Designing a minibinder against oxidized purine nucleoside triphosphate hydrolase

A tryptophan on a loop of oxidized purine nucleoside triphosphate hydrolase offers a binder a broad aromatic face, in a site that mixes other rings with charged side chains and exposed backbone. This bacterial protein was the target for a 71-residue minibinder. All structures and binding outcomes here were estimated computationally, and none has been measured.

Target sequence: MATQAVLCFIVQGDRVLLARKKRGFGEGWWNGAGGKIKEGETPLEAVLRETQEELGIIPRDPQKVGTLLFFFEDGTPDWEVDVFRAEEYEGEPGESEEMFPSWFVFSKIPYGQMWADDPHWVPLLLAGKRFEGRFTFRDNVTLLSHEIKELTD

Starting binder: SHLNLEVEWKDNTVYIYVDGKEVAKVDMQKLKQGVENIEFYESAGFSEEDKEEVREALREKLKSMRDDYFS

Co-folded model of the target and the binder:
Amino acid sequence: MATQAVLCFIVQGDRVLLARKKRGFGEGWWNGAGGKIKEGETPLEAVLRETQEELGIIPRDPQKVGTLLFFFEDGTPDWEVDVFRAEEYEGEPGESEEMFPSWFVFSKIPYGQMWADDPHWVPLLLAGKRFEGRFTFRDNVTLLSHEIKELTD
Amino acid sequence: SHLNLEVEWKDNTVYIYVDGKEVAKVDMQKLKQGVENIEFYESAGFSEEDKEEVREALREKLKSMRDDYFS
């Protein structure tokens, strides 16, 4: 059974809101707000909960724009991640115990401190495209292959 | 069994602790090349068997990295 998770990105103009892990495993790395979907929770409910807990905002009308499937040769369980995009939100982005928010212009996105798959699909998200991605990793740090499919309509 | 392994991931560096003592640190790029490329501090005093035990424990830890990140 695949682990189910969500990510949510706020995109406004030429900027995207990312969250930096402040402590614990992965400290210093950036991603969209998100996390594992809890039992009984829809992906949208998880997005709303995670963005509020991590950044103190509520995305307005977040839309699912992508699905990412992750497979691992080292025995790590499969992951399925639903990617959401919103262009507006309520509240003010704020630091939490776990996350620090910052806006990045697209050309300054810190891919070197993000998961190895991100450079293959984040540009599609920024462009407002819908997509599916399949990623095969040797382990959680080493990407072996990828297949990206831009969805039309 | 075995060693009390702890791993700390900060920015692009992974720090490896055995029984609370830092025994190695490795750049993420080097870790991508394989755990066999880890150089242990001389002060750790590890035999080759100890080193391999740490490498195996690290391989197991790598399996949970994504889960720990999103926990």
């Amino acid at each position: 059974m695949a682990t189910q998770a969500v990510l949510c990105f706020i995109v406004q103009g030429d900027r995207v809101l990312l969250a930096r892990k402040k402590r614990g495993f992965g400290e210093g790395w950036w991603n969209g707000a998100g996390g594992k979907i809890k039992e009984g929770e829809t992906p949208l409910e998880a997005v709303l909960r995670e963005t509020q807990e991590e950044l103190g905002i509520i995305p307005r009308d977040p839309q699912k724009v992508g699905t990412l499937l992750f497979f691992f040769e080292d025995g790590t369980p499969d992951w399925e991640v639903d990617v959401f995009r919103a262009e507006e939100y309520e509240g003010e982005p704020g630091e939490s115990e776990e996350m620090f928010p910052s806006w990045f212009v697209f050309s300054k996105i810190p891919y070197g401190q993000m998961w190895a798959d991100d450079p293959h699909w984040v540009p599609l998200l920024l462009a407002g495209k819908r997509f599916e991605g399949r990623f095969t990793f040797r382990d959680n740090v080493t990407l072996l292959s990828h297949e990206i499919k831009e969805l039309t309509d | 069994s075995h060693l009390n392994l702890e791993v700390e991931w900060k920015d692009n560096t992974v720090y490896i602790y055995v029984d609370g003592k830092e025994v190695a640190k490795v750049d993420m790029q080097k870790l991508k090349q394989g755990v066999e490329n880890i150089e242990f501090y001389e002060s750790a005093g590890f035999s080759e068997e100890d080193k391999e035990e740490v490498r195996e424990a690290l391989r197991e830890k790598l399996k949970s990295m994504r889960d720990d990140y999103f926990s």

That tryptophan, target W115, touched R66 and Y69 on the binder's second helix. W9, on the binder's first strand, lay against target F25, G26 and W29. Each trial mutated the best design so far.

In trial 1, predicted binding deteriorated sharply after K10R/M28R/L31A/Y69N. No reliable pose emerged. Binder Y69 had rested against target K21, G26 and W115, and M28, on the first helix, against target W29 and V141. Removing a ring and putting charge into a nonpolar contact could both have hurt.

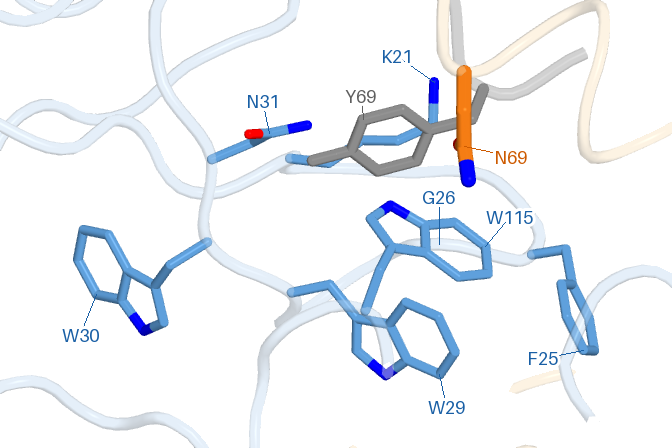
Y69N, with the old side chain gray, the new one orange, and target residues including K21, G26 and W115 blue. Here and below, any dashes link polar atoms that lie close in one sampled model; only those that persist from model to model count as bonds in the text.

In trial 2, the binder bearing K10N/R66E/D68Y/Y69H was predicted to underperform the starting design badly. It could not be placed with confidence. Binder R66 had lain among target F72, W79 and W115 and hydrogen-bonded to N140. Arginine's flat, positive end suits aromatic faces, so the shorter, negative glutamate was one plausible culprit.

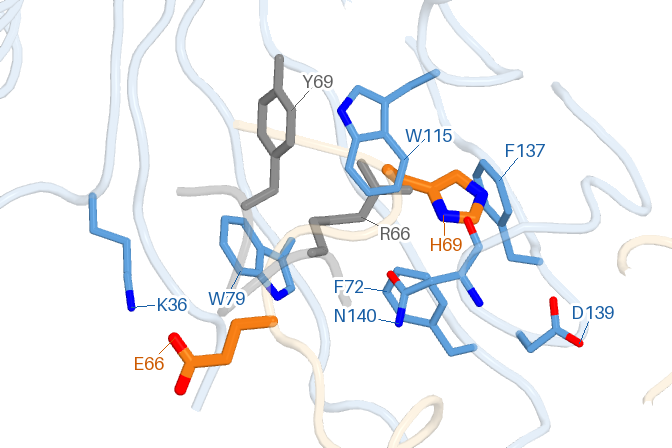
Y69H and R66E, laid onto the earlier pose, near target F72, W79, W115 and N140.

In trial 3, K32F/L62Q/S64W/Y69M appeared to compromise modelled binding severely. Binder K32, on the first helix, and L62, on the second, had made backbone hydrogen bonds to target T142 and N140, respectively. Such bonds can survive substitution, but only if the helices stay in place. With no dependable pose, their fate was unknown, and the Y69 ring was also gone.

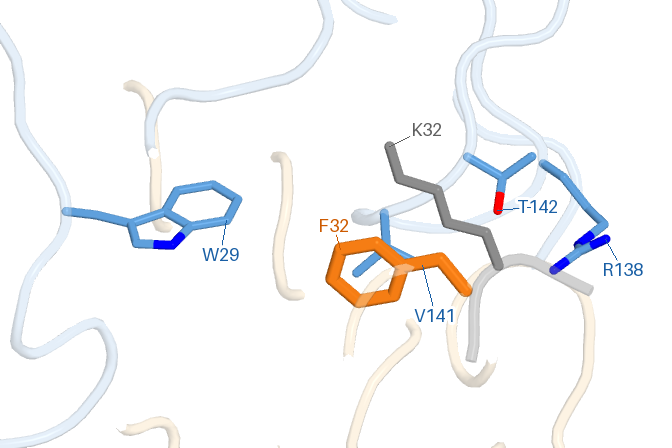
K32F, laid onto the earlier pose, near target W29, V141 and T142.

In trial 4, L62H/K63L greatly weakened predicted affinity and left the pose uncertain. Binder L62 had touched target V141, while K63 had hydrogen-bonded to the backbone of target D74. Histidine is a more polar partner for valine, and a leucine side chain cannot donate a hydrogen bond, so either mutation might have been responsible.

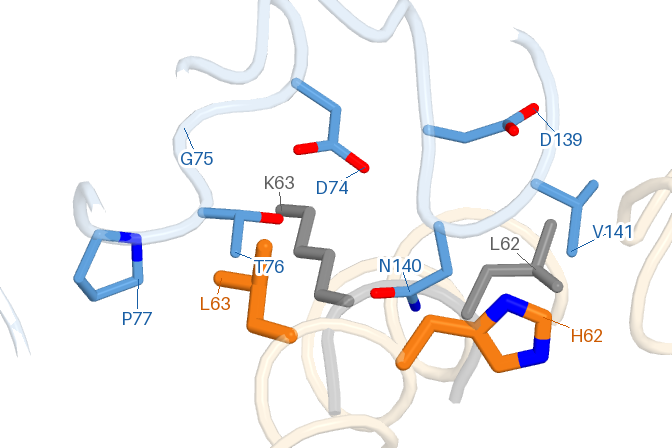
K63L and L62H near target D74, T76, N140 and V141.

Trial 5, L31Q/M65L/R66I/Y69D, was likely a major setback for predicted binding. No convincing complex formed in the model. Binder R66 and Y69 had both contacted target W115, and isoleucine and aspartate probably lacked the reach and flat surfaces to replace them.

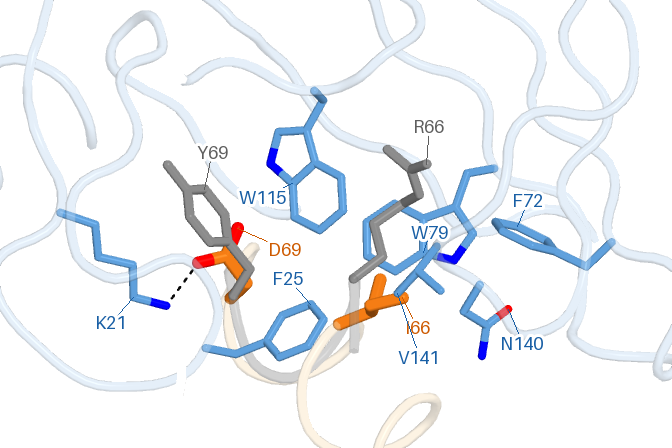
R66I and Y69D near target K21, F72, W79 and W115.

With W9L/D11N/K32N/R66L in trial 6, the binder was expected to bind far less readily. Its placement was unresolved. Leucine offers less surface than binder W9 had spread over target F25, G26 and W29, and it could not reproduce the side-chain hydrogen bond from R66 to target N140.

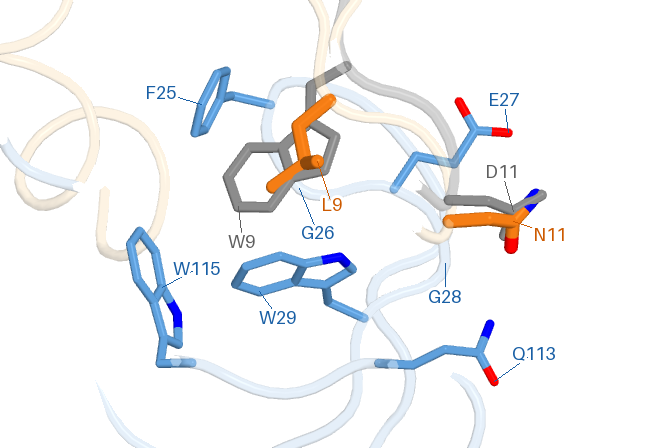
W9L and D11N near target F25, G26, E27 and W29.

In trial 7, predicted binding remained comparable after I16L/M65F. Binder position 16, on the second strand, made no lasting target contact either way. On the second helix, M65 had touched target F25, N140 and V141, and phenylalanine traded N140 for G26, W29 and W115. Binder L31 gained contact with target V141, but K63 lost target D74 and R66 lost target F72. Gains and losses may have cancelled, and the starting design stayed.

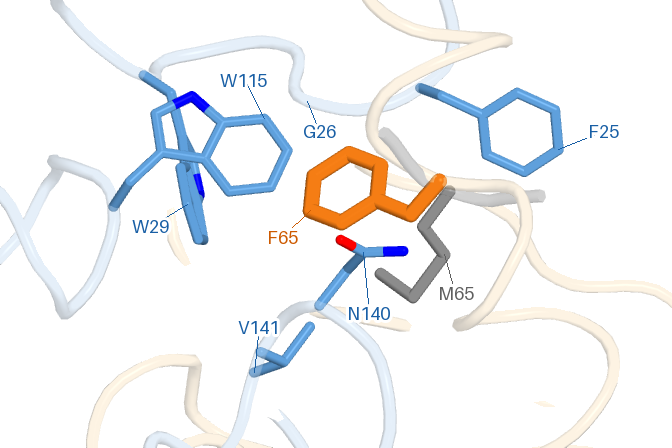
M65F near target F25, W29, W115 and V141.

In trial 8, the binder bearing D11Q/L62K/R66M/Y69Q fell far below the starting design in the predictions, with no trustworthy pose. Methionine and glutamine retained some length, but lacked the positive charge and ring that presumably suited binder R66 and Y69 to target W115.

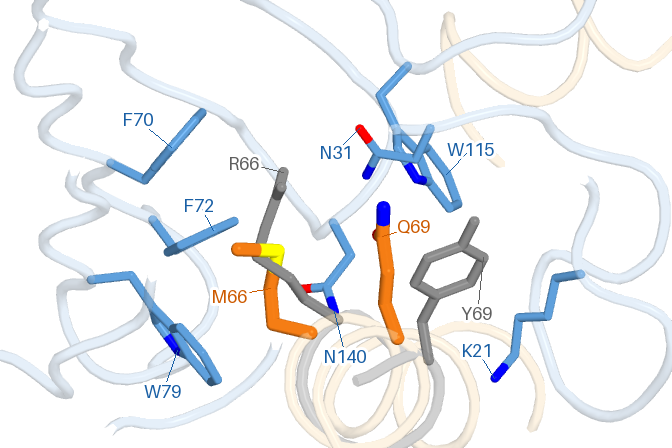
R66M and Y69Q near target K21, W79, W115 and N140.

In trial 9, K21E/M65F appeared to boost computed binding. Binder F65 kept methionine's partners, added target W115 and made a backbone hydrogen bond to target N140. Binder W9 and L62 now paired backbone to backbone with target G26 and N140, respectively, and binder K10 formed a salt bridge with target E27. A ring plausibly suited this aromatic patch, yet M65F had brought no net gain alongside I16L. Binder position 21, on the third strand, had no steady target contact, so its role was unexplained. Both mutations were carried forward.

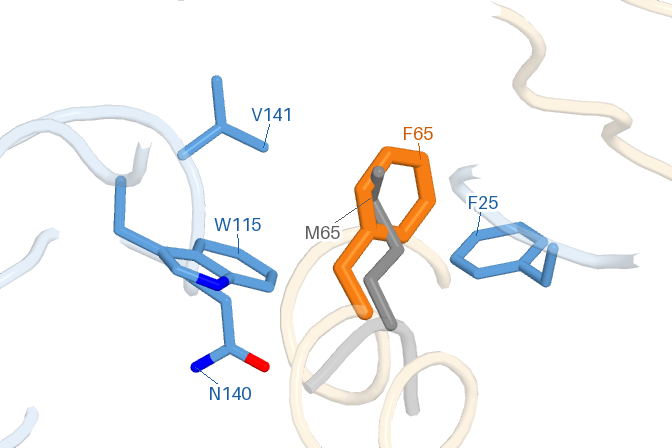
M65F near target F25, W115, N140 and V141.

In trial 10, V7E/D11H/K32S/R66Y sharply weakened predicted affinity, and no pose was secure. In the best design so far, R66 lay against target F70, W79 and W115 and formed a salt bridge with D117. Tyrosine could offer a ring but no countercharge, which may have contributed.

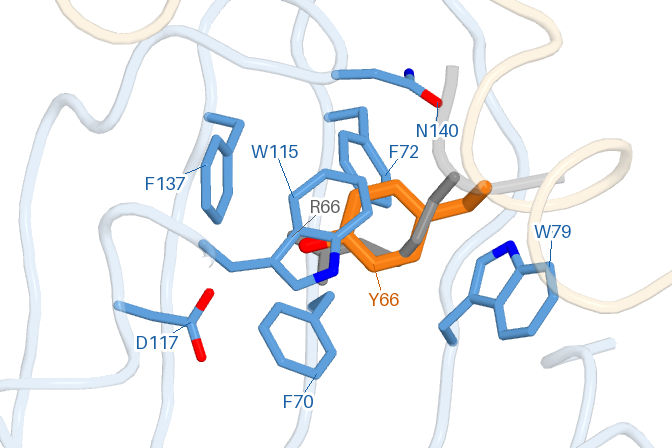
R66Y near target F70, W79, W115 and D117.

Trial 11, S64T/F65V, was likely a setback for modelled binding. Binder position 64 only grazed target N140 before and after. V65 still touched target F25 and W115 but lost N140 and V141, and the backbone pairings of binder W9 with target G26 and L62 with target N140 disappeared. Valine may have been too short to span the patch, and both new residues are beta-branched, which helices tend to disfavor.

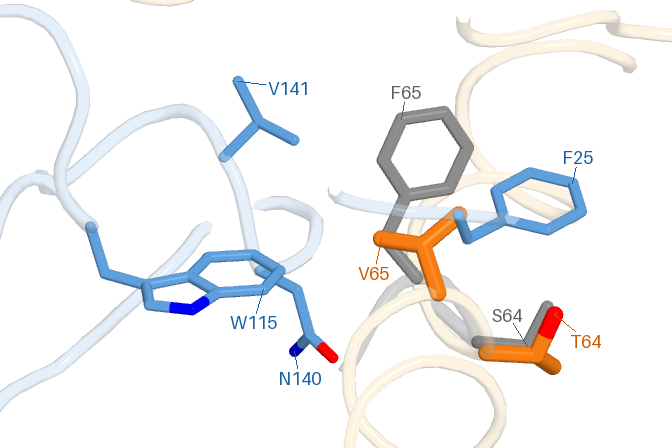
F65V and S64T near target F25, W115, N140 and V141.

With W9Y/K32M/R66K/D68G in trial 12, the binder was predicted to bind much less readily and had no settled pose. Lysine kept the charge of binder R66 but lost its flat guanidinium group. Tyrosine shrank the ring at position 9, and glycine may have loosened the helix beside target F25, so the loss could not be assigned to one mutation.

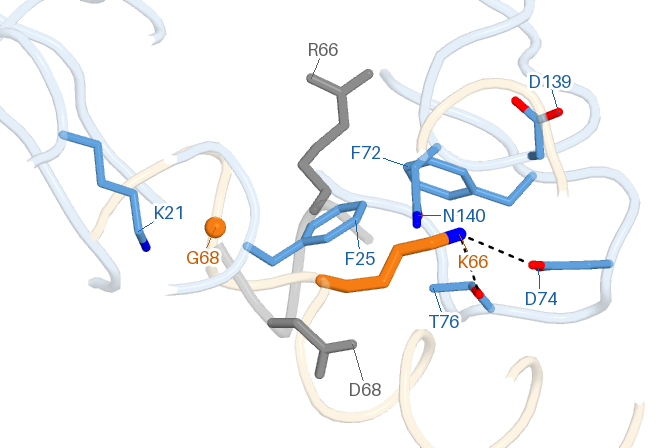
R66K and D68G near target F25, F72, D139 and N140.

In trial 13, predicted binding improved after D11N/K25S/Q29E/D68E. In the binder's loop, N11 kept the backbone pairing with target E27, though not the bond to W29. Its neighbor N12 gained another backbone pairing with E27 and contacts with target G28 and Q113, while binder K10 lost its salt bridge. Removing a negative charge beside E27 may have let the loop settle closer. Binder E29 touched target G112 where glutamine had hydrogen-bonded, E68 still lay against target F25, and position 25 of the binder remained without steady contact. No mutation was isolated, and all four were carried forward.

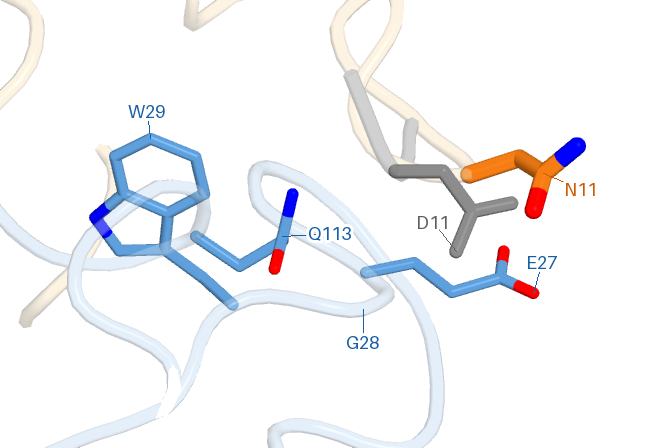
D11N near target E27, G28, W29 and Q113.

In trial 14, K32Y/F65V/D67F/S71K appeared to compromise computed binding heavily, leaving no credible pose. Binder K32 had hydrogen-bonded to the backbones of target Y111, G112 and M114, and D67 had formed a salt bridge with target K36. Aromatic replacements probably could not reproduce those polar interactions, and the F65 ring was lost too.

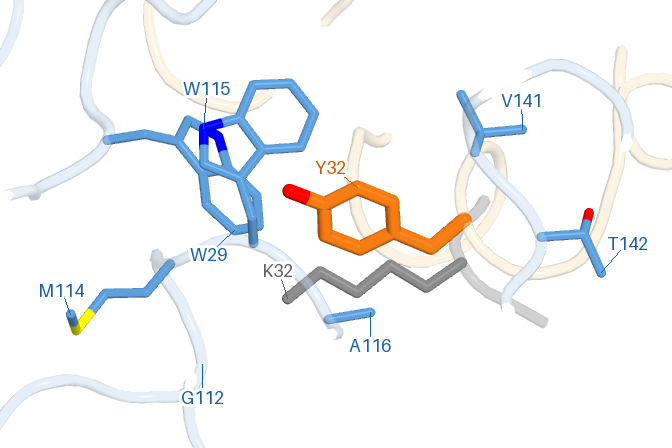
K32Y near target W29, G112, M114 and T142.

In trial 15, N11D/Q33E/S64T/Y69W greatly weakened predicted affinity. Binder D11 brought negative charge close to target E27, and N12 lost its backbone pairing there, consistent with repulsion. W69 reached additional target residues, N31 and M99, but lost the backbone hydrogen bond to target K21. The wider contact of the larger ring did not rescue this combination.

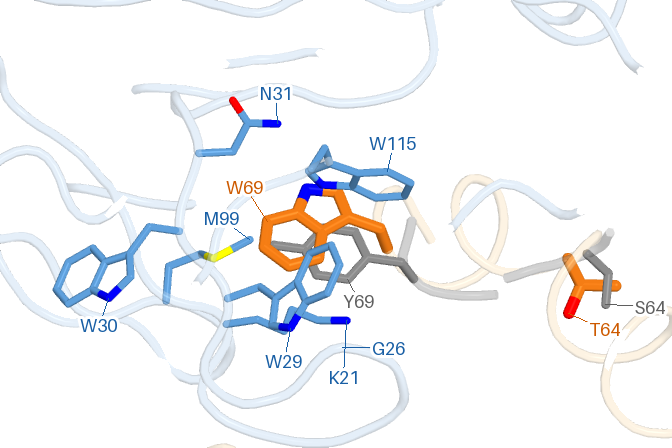
Y69W and S64T with target K21, N31, M99 and W115.

Trial 16, N12K/L62F, was likely a large setback for predicted binding. Binder K12 still touched target Q113 but lost G28 and the backbone pairing with E27. F62 added target V141 to its D139 contact but lost the pairing with N140, and binder W9 lost its pairing with target G26. Extra side-chain packing seemed a poor exchange for these backbone hydrogen bonds.

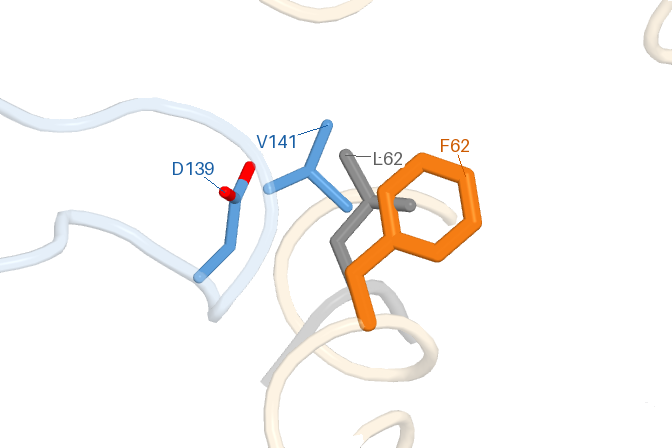
L62F near target D139 and V141.

With K63N/Y69L in trial 17, the binder was expected to bind far less readily and could not be reliably positioned. Binder K63 had touched target F72 and D139, while Y69 had nestled among target K21, G26, W29 and W115. The smaller replacements may have left both patches poorly covered.

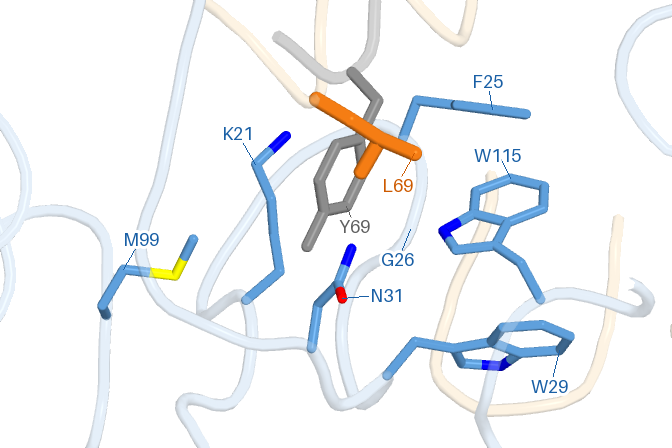
Y69L near target K21, G26, W29 and W115.

In trial 18, the binder bearing K63L/R66W/E68F/Y69Q was predicted to underperform the best design so far by a wide margin. Binder W66 contacted target F70, F72, W79, W115 and F137 but gave up the salt bridge with D117. Q69 only brushed target N31 and W115, F68 shifted from target F25 to K21, and L63 moved to target T76 and N140. Aromatic bulk apparently could not offset the lost charge pair and tyrosine contacts.

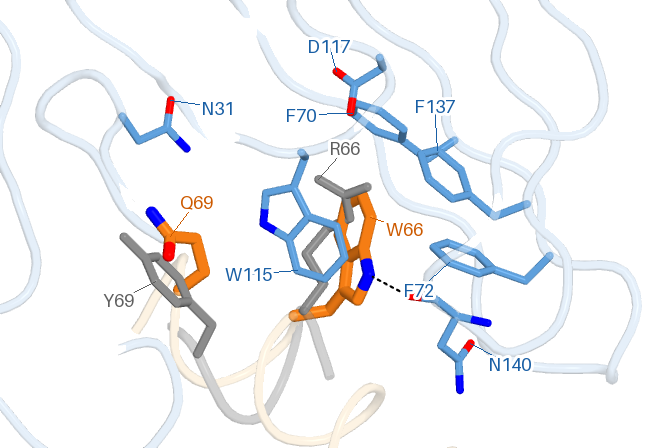
R66W and Y69Q near target N31, F70, W115, D117 and F137.

The best design overall came from trial 13. It carried D11N/K21E/K25S/Q29E/M65F/D68E and was predicted to bind far better than the start, with a confidently modelled interface.

Final binder: SHLNLEVEWKNNTVYIYVDGEEVASVDMEKLKQGVENIEFYESAGFSEEDKEEVREALREKLKSFRDEYFS

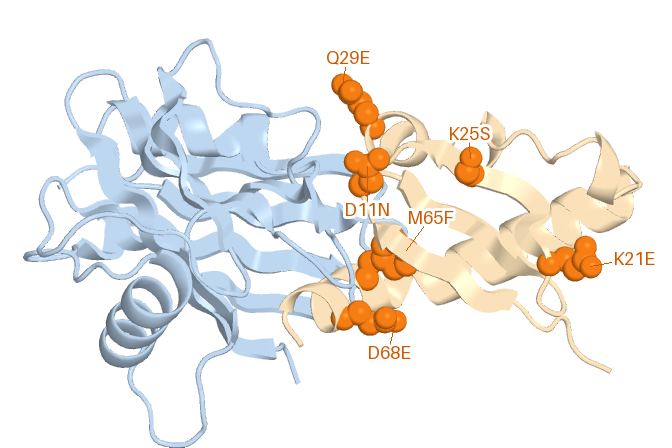
The final complex, with the target pale blue, the binder pale orange and side chains that differ from the start as orange spheres.

The predictions favor a binder whose second helix meets the target's aromatic site with both rings and charge. That means arginine at binder position 66 for target W79, W115 and D117, tyrosine at 69 for target W29 and W115, and phenylalanine at 65 for target F25 and V141, although methionine also gave a bound model. Supporting contacts come from a large ring at binder position 9, lysine at 32 reaching the target backbone around G112, and aspartate at 67 facing target K36.

They also favor preserving backbone pairing, from binder W9, N11 and N12 to target G26 and E27, and from binder L62 to target N140. They argue against negative charge at binder position 11, valine at 65, and replacing N12, L62, K63, R66 or Y69, even with side chains that touch more of the target. Because every trial combined mutations, these preferences for single positions remain inferences.